Interviewer: What is the target?

Designer: A protein from Mucorales fungi that contains a cullin neddylation domain. The sequence may cover only one domain.

Interviewer: And the site?

Designer: A mostly helical surface mixing hydrophobic and polar side chains, approached by a three-helix minibinder of 72 residues. The structures and every gain, loss or tie are computed estimates, not measurements.

Interviewer: The target sequence is: MYNHDFESADAHIWMNTEKLNEAIENNAAIDSTVLISRDQQVDAAIVRILKAKQSLSHGALLGEVTRQIRFPLTAPEVKQRIELLIEKEYIERTEDDGYRYT

The starting binder is: SPPLSEQQIDIFSDALKLQADQLFDPKVRIPTLKETIEFFSKVYIFSLYLSPKERTEFLTDIVEIIIKRMNQ

Predicted structure:
Amino acid sequence: MYNHDFESADAHIWMNTEKLNEAIENNAAIDSTVLISRDQQVDAAIVRILKAKQSLSHGALLGEVTRQIRFPLTAPEVKQRIELLIEKEYIERTEDDGYRYT
Amino acid sequence: SPPLSEQQIDIFSDALKLQADQLFDPKVRIPTLKETIEFFSKVYIFSLYLSPKERTEFLTDIVEIIIKRMNQ
């Protein structure tokens, strides 16, 4: 099942939109993985945790993200998302090798 | 299928708010029509999982995020 695969962006956008429209018309249960990609869920978890905790060390953040996310994640995958969120200025590094919400 | 947990609902809500902030930031990008339709379709569908009070709060937050970015 393709979910947020952008190799053929128009085809993937139409597949997601068509499935959403069918669910609207039928009032059927929606597969939540179609709505929100894994990367989006990880990003949201990181930001949510740092909003609630104000700041955390890398190890504490990794542990909390892993606890809240219900699919397999590796430490490098989480670090990649953290670095992208820093680049986009949603979070920032602290002096003590940790992170905080901007 | 099992319903979304409270934590999953919070994560999904925050994911859509973050997407709104990124997608409608004119300093960074201009969304295509297809991206815009897909985003608001996701917002609408997700809102159906929320109580009426939660839905109003969520949709208000989405609109406020977009307006703030478009008016910067």

How do they meet?

Designer: The binder's first helix runs along target residues including I36, Q41, R48 and Y90, while its second covers the target's L20, I24 and L35. Mutations are always in the binder, and each round is compared with the current lead.

Interviewer: The first round is T56E, in helix 3, where the threonine has no steady target contact. Would it be worth keeping?

Designer: Yes, predicted binding improves, and this becomes the current lead. The glutamate makes no steady contact either, so the interface doesn't explain the gain.

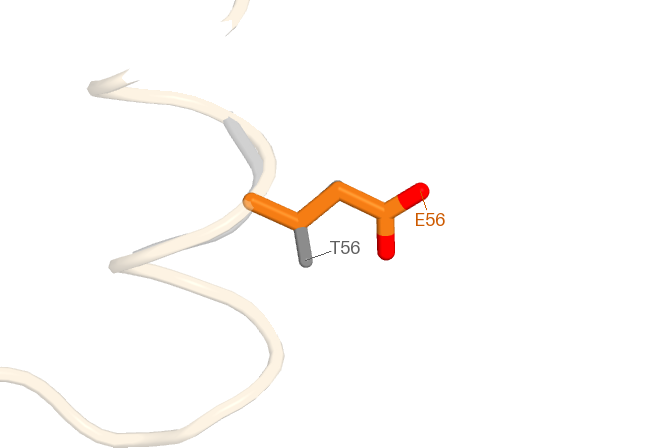
T56E, with no target residue near enough to draw; close-ups show the old side chain in gray, the new one in orange and target residues in blue. Here and below, any dashes link polar atoms that lie close in one sampled model; the discussion ignores those that don't recur across predictions.

Interviewer: In helix 1, L16 rests against the target's I36. Would L16F be a stronger or a weaker candidate?

Designer: Neither; it is predicted to be equivalent, so the lead stays. The larger ring reaches the target's L35 as well as I36. The pose shifts, and the binder's A15 trades target Q40 for I36, but the rearrangement brings no clear advantage.

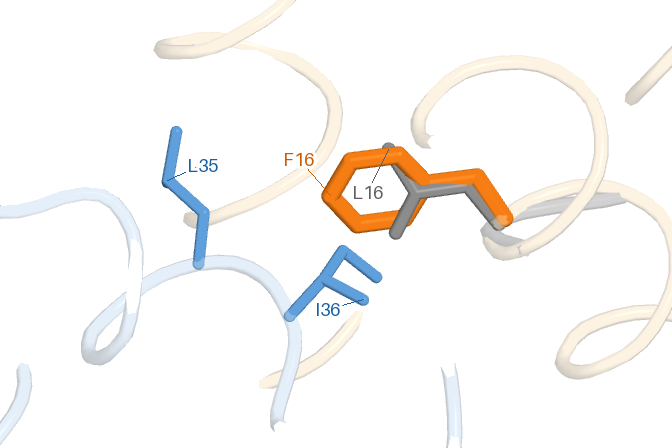
L16F beside the target's L35 and I36.

Interviewer: F12, also in helix 1, sits against the target's S32, I36 and Q41. Is binding better after F12D, or not?

Designer: It's predicted to be far worse, with no reliable bound arrangement. Aspartate probably removes useful hydrophobic surface and puts a charge where it would be costly to shield from water.

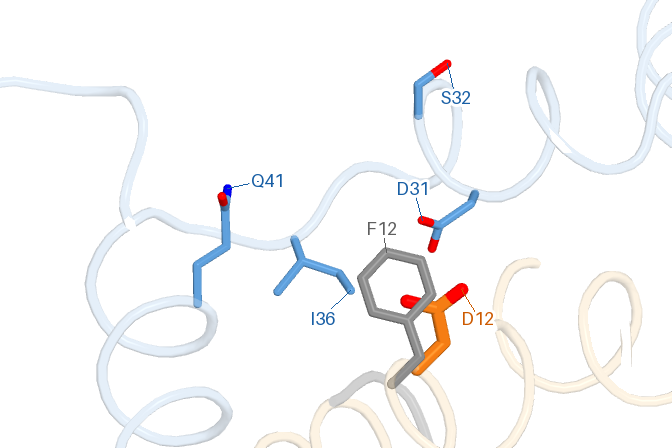
F12D with the target's D31, S32, I36 and Q41.

Interviewer: Next come I11Q, Q22G, Y44F and L48F. In helix 1, I11 touches the target's Q41 and Q68, and Q22 touches its Y90. The other two, in helix 2, lack steady contacts. What happens to affinity?

Designer: Predicted affinity falls sharply, and the binder has no convincing placement. Glutamine makes a packing position polar, and glycine removes a side chain and can loosen a helix. Either could contribute, but the four mutations can't be separated.

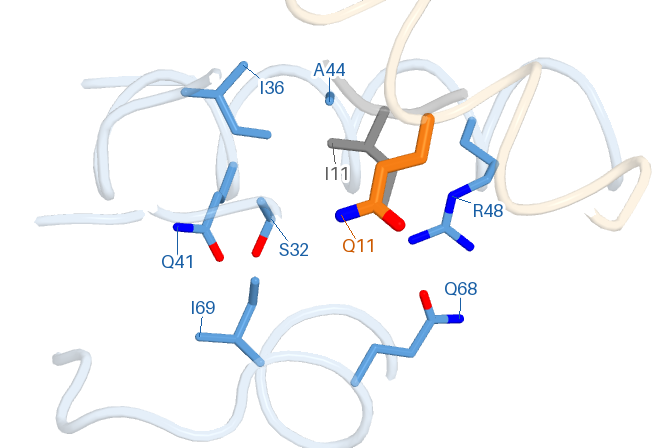
I11Q among target residues including Q41, A44, R48 and Q68.

Interviewer: Take Q8W, F12M, S41Y and L48Q. Q8, in helix 1, hydrogen-bonds to and lies against the target's R70, and F12 covers S32, I36 and Q41. The binder's S41 and L48 have no steady partners. Does this variant lose or gain affinity?

Designer: It is predicted to lose a great deal, and its pose is uncertain. Tryptophan may be unable to replace the glutamine's hydrogen bond, and the added bulk could disturb the fit. Methionine at 12 can't be judged on its own here.

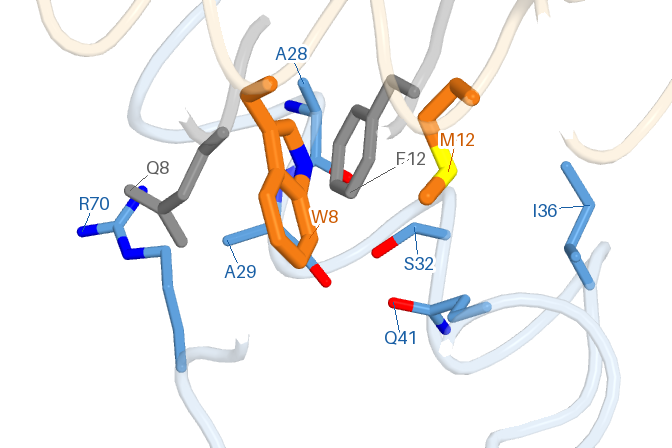
F12M and Q8W with target residues including S32, I36, Q41 and R70.

Interviewer: Y44, in helix 2, has no steady hold on the target. Does Y44K enhance binding?

Designer: No, predicted binding is about the same, and the lead stays. The lysine just grazes the target's N21, and the binder's I37 picks up target I13. Position 44 seems peripheral enough to accept very different chemistry.

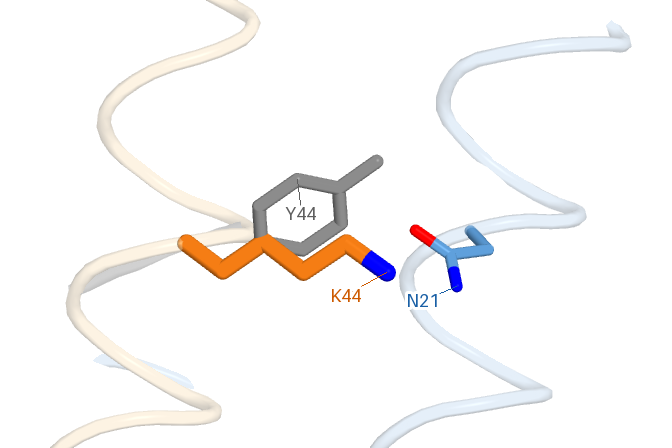
Y44K near the target's N21.

Interviewer: Now P3D, Q22I, I45M and L48Y. Q22 leans on the target's Y90, and I45, in helix 2, on its L35. L48 and the loop residue P3 have no steady contacts. Would these be worth adopting?

Designer: No, predicted binding declines steeply, leaving no dependable pose. Flexible methionine may fit L35 less well than isoleucine, and tyrosine may crowd its surroundings, though no single cause is established.

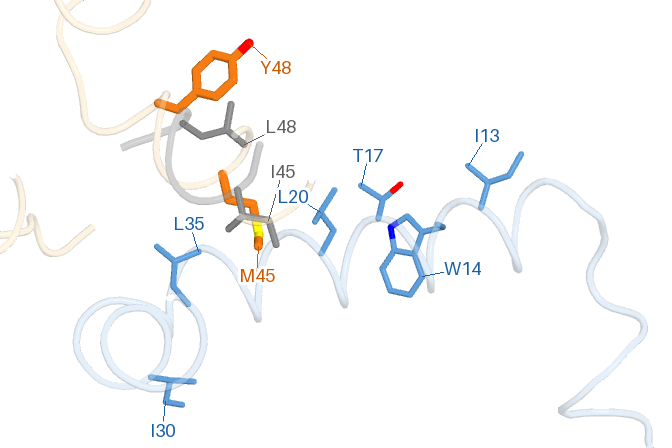
I45M and L48Y with target residues including L20, I30 and L35.

Interviewer: This round combines D10N, I11W, F12D and D21E, all in helix 1. D10 forms a salt bridge with the target's R48, I11 meets Q41 and Q68, F12 covers S32, I36 and Q41, and D21 hydrogen-bonds to Y90. A stronger or a weaker candidate?

Designer: Much weaker, by prediction, with no trustworthy complex. F12D had that effect alone and could account for it. Neutralizing D10 also rules out its salt bridge, but the cost of that is hidden here.

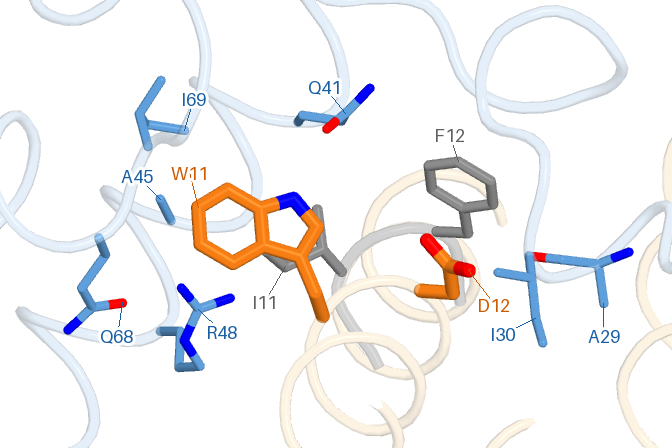
I11W and F12D with target residues including Q41, R48, Q68 and I69.

Interviewer: Consider I11V, Q19E, F46L and Y49F. I11 contacts the target's Q41 and Q68, and Q19, in the same helix, hydrogen-bonds to Q40. In helix 2, F46 brushes target L35 and Y49 brushes I30. Is binding better afterward?

Designer: No, it's predicted to be far worse. V11 keeps Q41 but loses Q68, and L46 has no steady contact. E19 still bonds to Q40, F49 settles on target A28, and the binder's Q7 gains a hydrogen bond to R70. Smaller side chains at 11 and 46 may weaken packing, though these modest contact changes don't fully explain so large a drop.

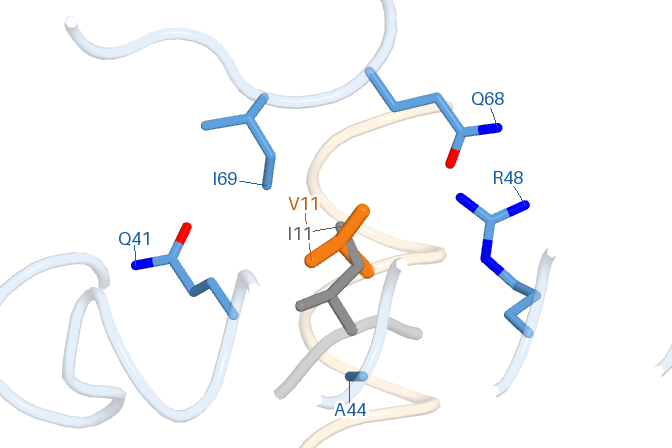
I11V with the target's Q41, A44, R48, Q68 and I69.

Interviewer: Q22 lies against the target's Y90. What happens to affinity with Q22N?

Designer: Predicted affinity holds steady, so the lead is unchanged. A hydrogen bond to Y90 involving the backbone replaces the packing contact, apparently an even exchange.

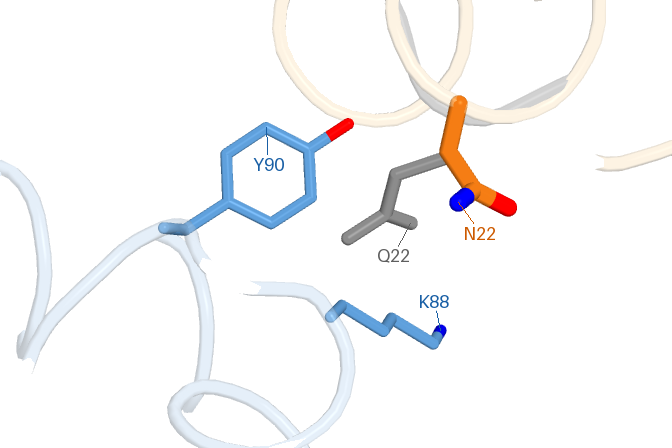
Q22N near the target's K88 and Y90.

Interviewer: Then L16F, E38D, Y44K and E64D. L16 touches the target's I36, while E38 and Y44 in helix 2 and E64 in helix 3 have no steady contacts. Is affinity lost or gained?

Designer: It's predicted to gain, and all four enter the current lead. F16 spans the target's L35 and I36, and the other three still lack steady partners. The binder's F12 gains L35, A15 moves from Q40 to I36, and K42 hydrogen-bonds to the backbone of target V34, while Q19 loses its bond to Q40. Fuller coverage of L35 and I36 may help, but L16F and Y44K were each neutral alone, so the credit belongs to the set.

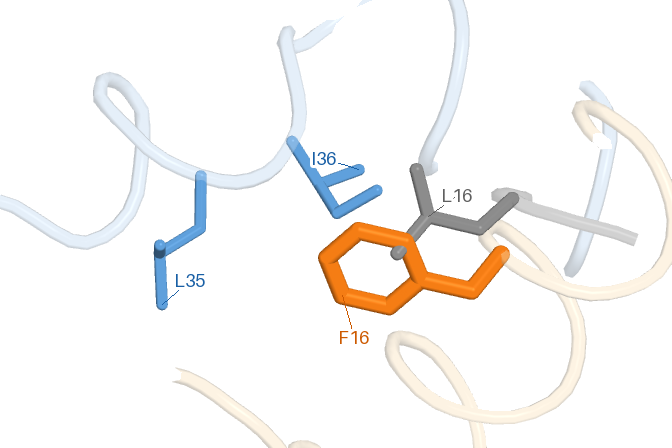
L16F against the target's L35 and I36.

Interviewer: E54, in helix 3, makes no steady target contact. Does E54R enhance binding?

Designer: No, predicted binding is essentially unaltered, and the lead stays. The arginine finds no steady partner either, which probably explains why reversing the charge matters so little.

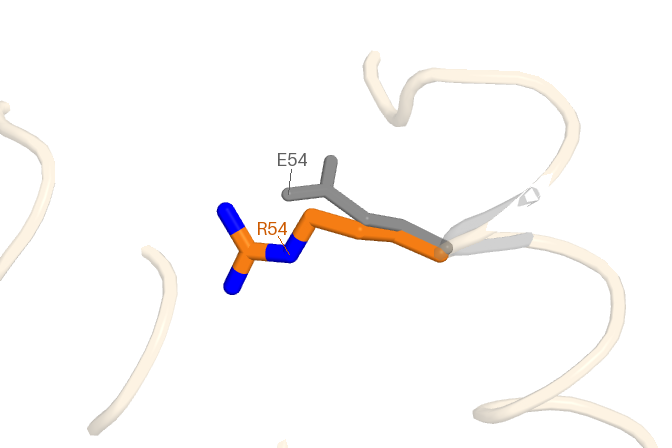
E54R, with no target residue close enough to be drawn.

Interviewer: I45 now nestles against the target's L20, I24 and L35. Would I45N be worth keeping?

Designer: No, predicted binding deteriorates badly. Asparagine only skims L35, and the pose shifts: the binder's F12 loses target S32, and its L48 loses I24. A short polar side chain seems unable to fill this hydrophobic patch and hold the binder in place.

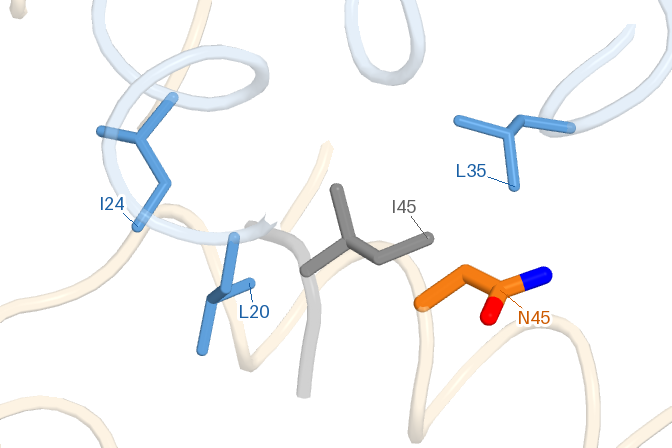
I45N with the target's L20, I24 and L35.

Interviewer: Next are F12L, S41A, K53E and E54R. F12 now touches the target's S32, L35, I36 and Q41. S41 in helix 2, and K53 and E54 in helix 3, have no steady contacts. Stronger or weaker?

Designer: Stronger, the prediction says, and all four join the current lead. L12 keeps S32, I36 and Q41 but gives up L35, and the other three remain without steady contacts. The binder's F46 now packs against L35 and its Y49 against I30, while K42 loses its bond to V34. Leucine may let helix 2 settle more closely, and alanine favors helices, but neither is isolated. E54R alone was neutral.

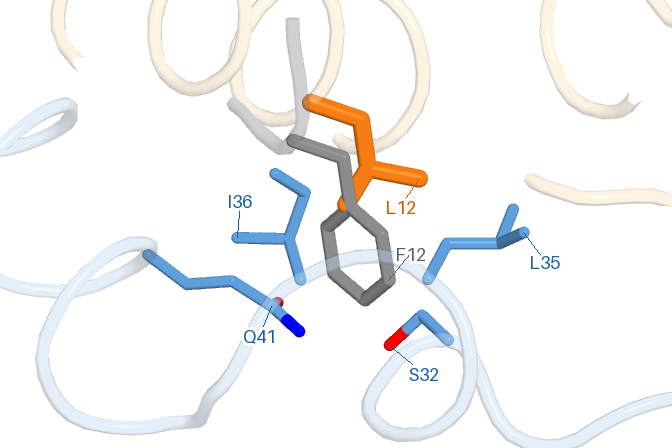
F12L with the target's S32, L35, I36 and Q41.

Interviewer: What about P2L, D14N, Q19E and D21S? P2, in a loop, grazes the target's A29. In helix 1, D14 forms a salt bridge with R48, Q19 lightly touches I36 and Q40, and D21 hydrogen-bonds to and rests on Y90. Is binding better?

Designer: It's predicted to be much worse, without a credible pose. Asparagine lacks the charge to pair with R48, and serine may not reach Y90. Both are plausible causes within the group.

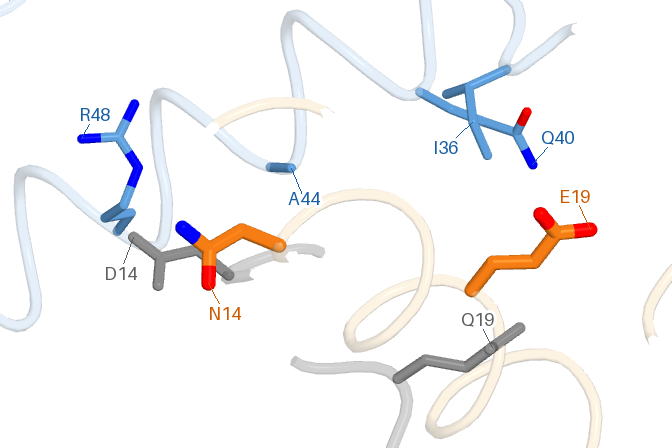
D14N and Q19E with the target's I36, Q40, A44 and R48.

Interviewer: Take L12I, A15S, D21E and L33K. L12 meets the target's S32, I36 and Q41, A15 touches I36, and D21 bonds to Y90. L33, in helix 2, has no steady target contact. What happens to affinity?

Designer: Predicted affinity drops heavily, and no pose is dependable. Small changes may add up: isoleucine branches closer to the backbone, serine brings a hydroxyl beside I36, and glutamate extends the acid's reach. Lysine could also disturb the binder's fold, so the cause stays open.

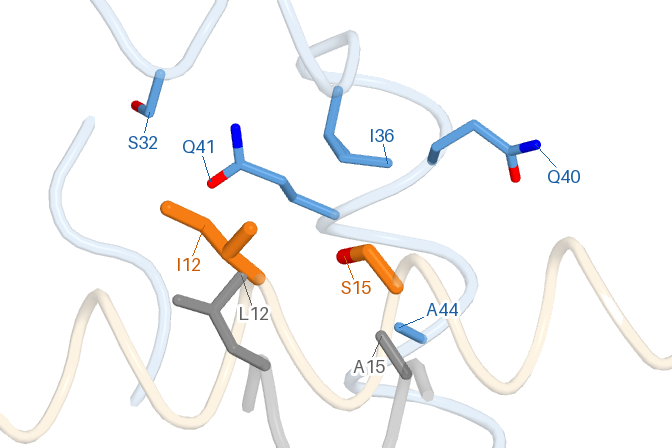
A15S and L12I with target residues including S32, I36, Q40 and Q41.

Interviewer: Now A15R, F16H, I37V and A41F. A15 contacts the target's I36, and F16 its L35 and I36. I37 and A41, in helix 2, have no steady partners. Does the variant lose or gain affinity?

Designer: The prediction is a large loss, with the binder's placement unresolved. Arginine may be too big for alanine's space, and histidine is a more polar cover for L35 and I36. Neither is tested alone.

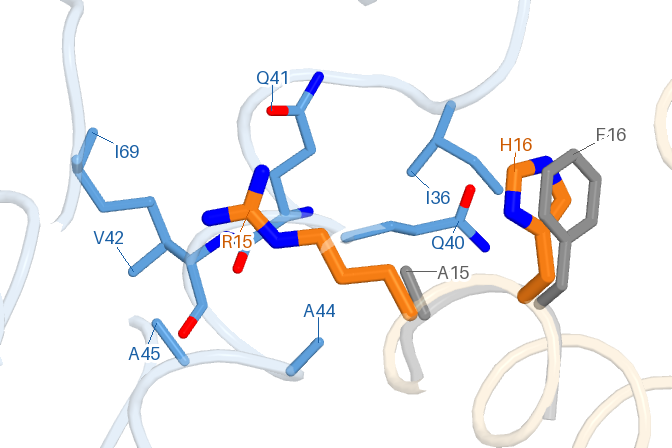
A15R and F16H with target residues including I36, Q40, Q41 and A44.

Interviewer: Which design is best overall?

Designer: The one carrying F12L, L16F, E38D, S41A, Y44K, K53E, E54R, T56E and E64D. Its predicted binding is far better than the starting binder's, and its interface is modelled with confidence.

Its sequence is: SPPLSEQQIDILSDAFKLQADQLFDPKVRIPTLKETIDFFAKVKIFSLYLSPERREEFLTDIVDIIIKRMNQ

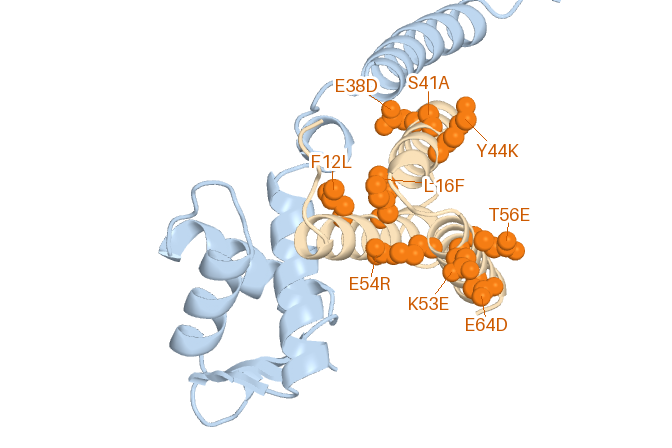
The final complex, with the target in pale blue, the binder in pale orange and side chains that differ from the start as orange spheres.

Interviewer: So what does this target want from a binder?

Designer: The predictions favor hydrophobic cover for its L20, I24, L35 and I36. The clearest evidence is at binder positions 12, where leucine or phenylalanine fits, and 45, where isoleucine does. Around them sit a small A15, leucine or phenylalanine at 16, and aromatic F46 and Y49, with I11 against the target's Q41 and Q68.

They also favor keeping the acidic D10 and D14 opposite the target's R48, and D21 bonded to its Y90, although those were changed only in groups. Position 22 accepts glutamine or asparagine, and 44 and 54 tolerate changes of charge. Above all, the predictions argue against aspartate at 12 and asparagine at 45, short polar side chains where this target appears to need hydrophobic packing.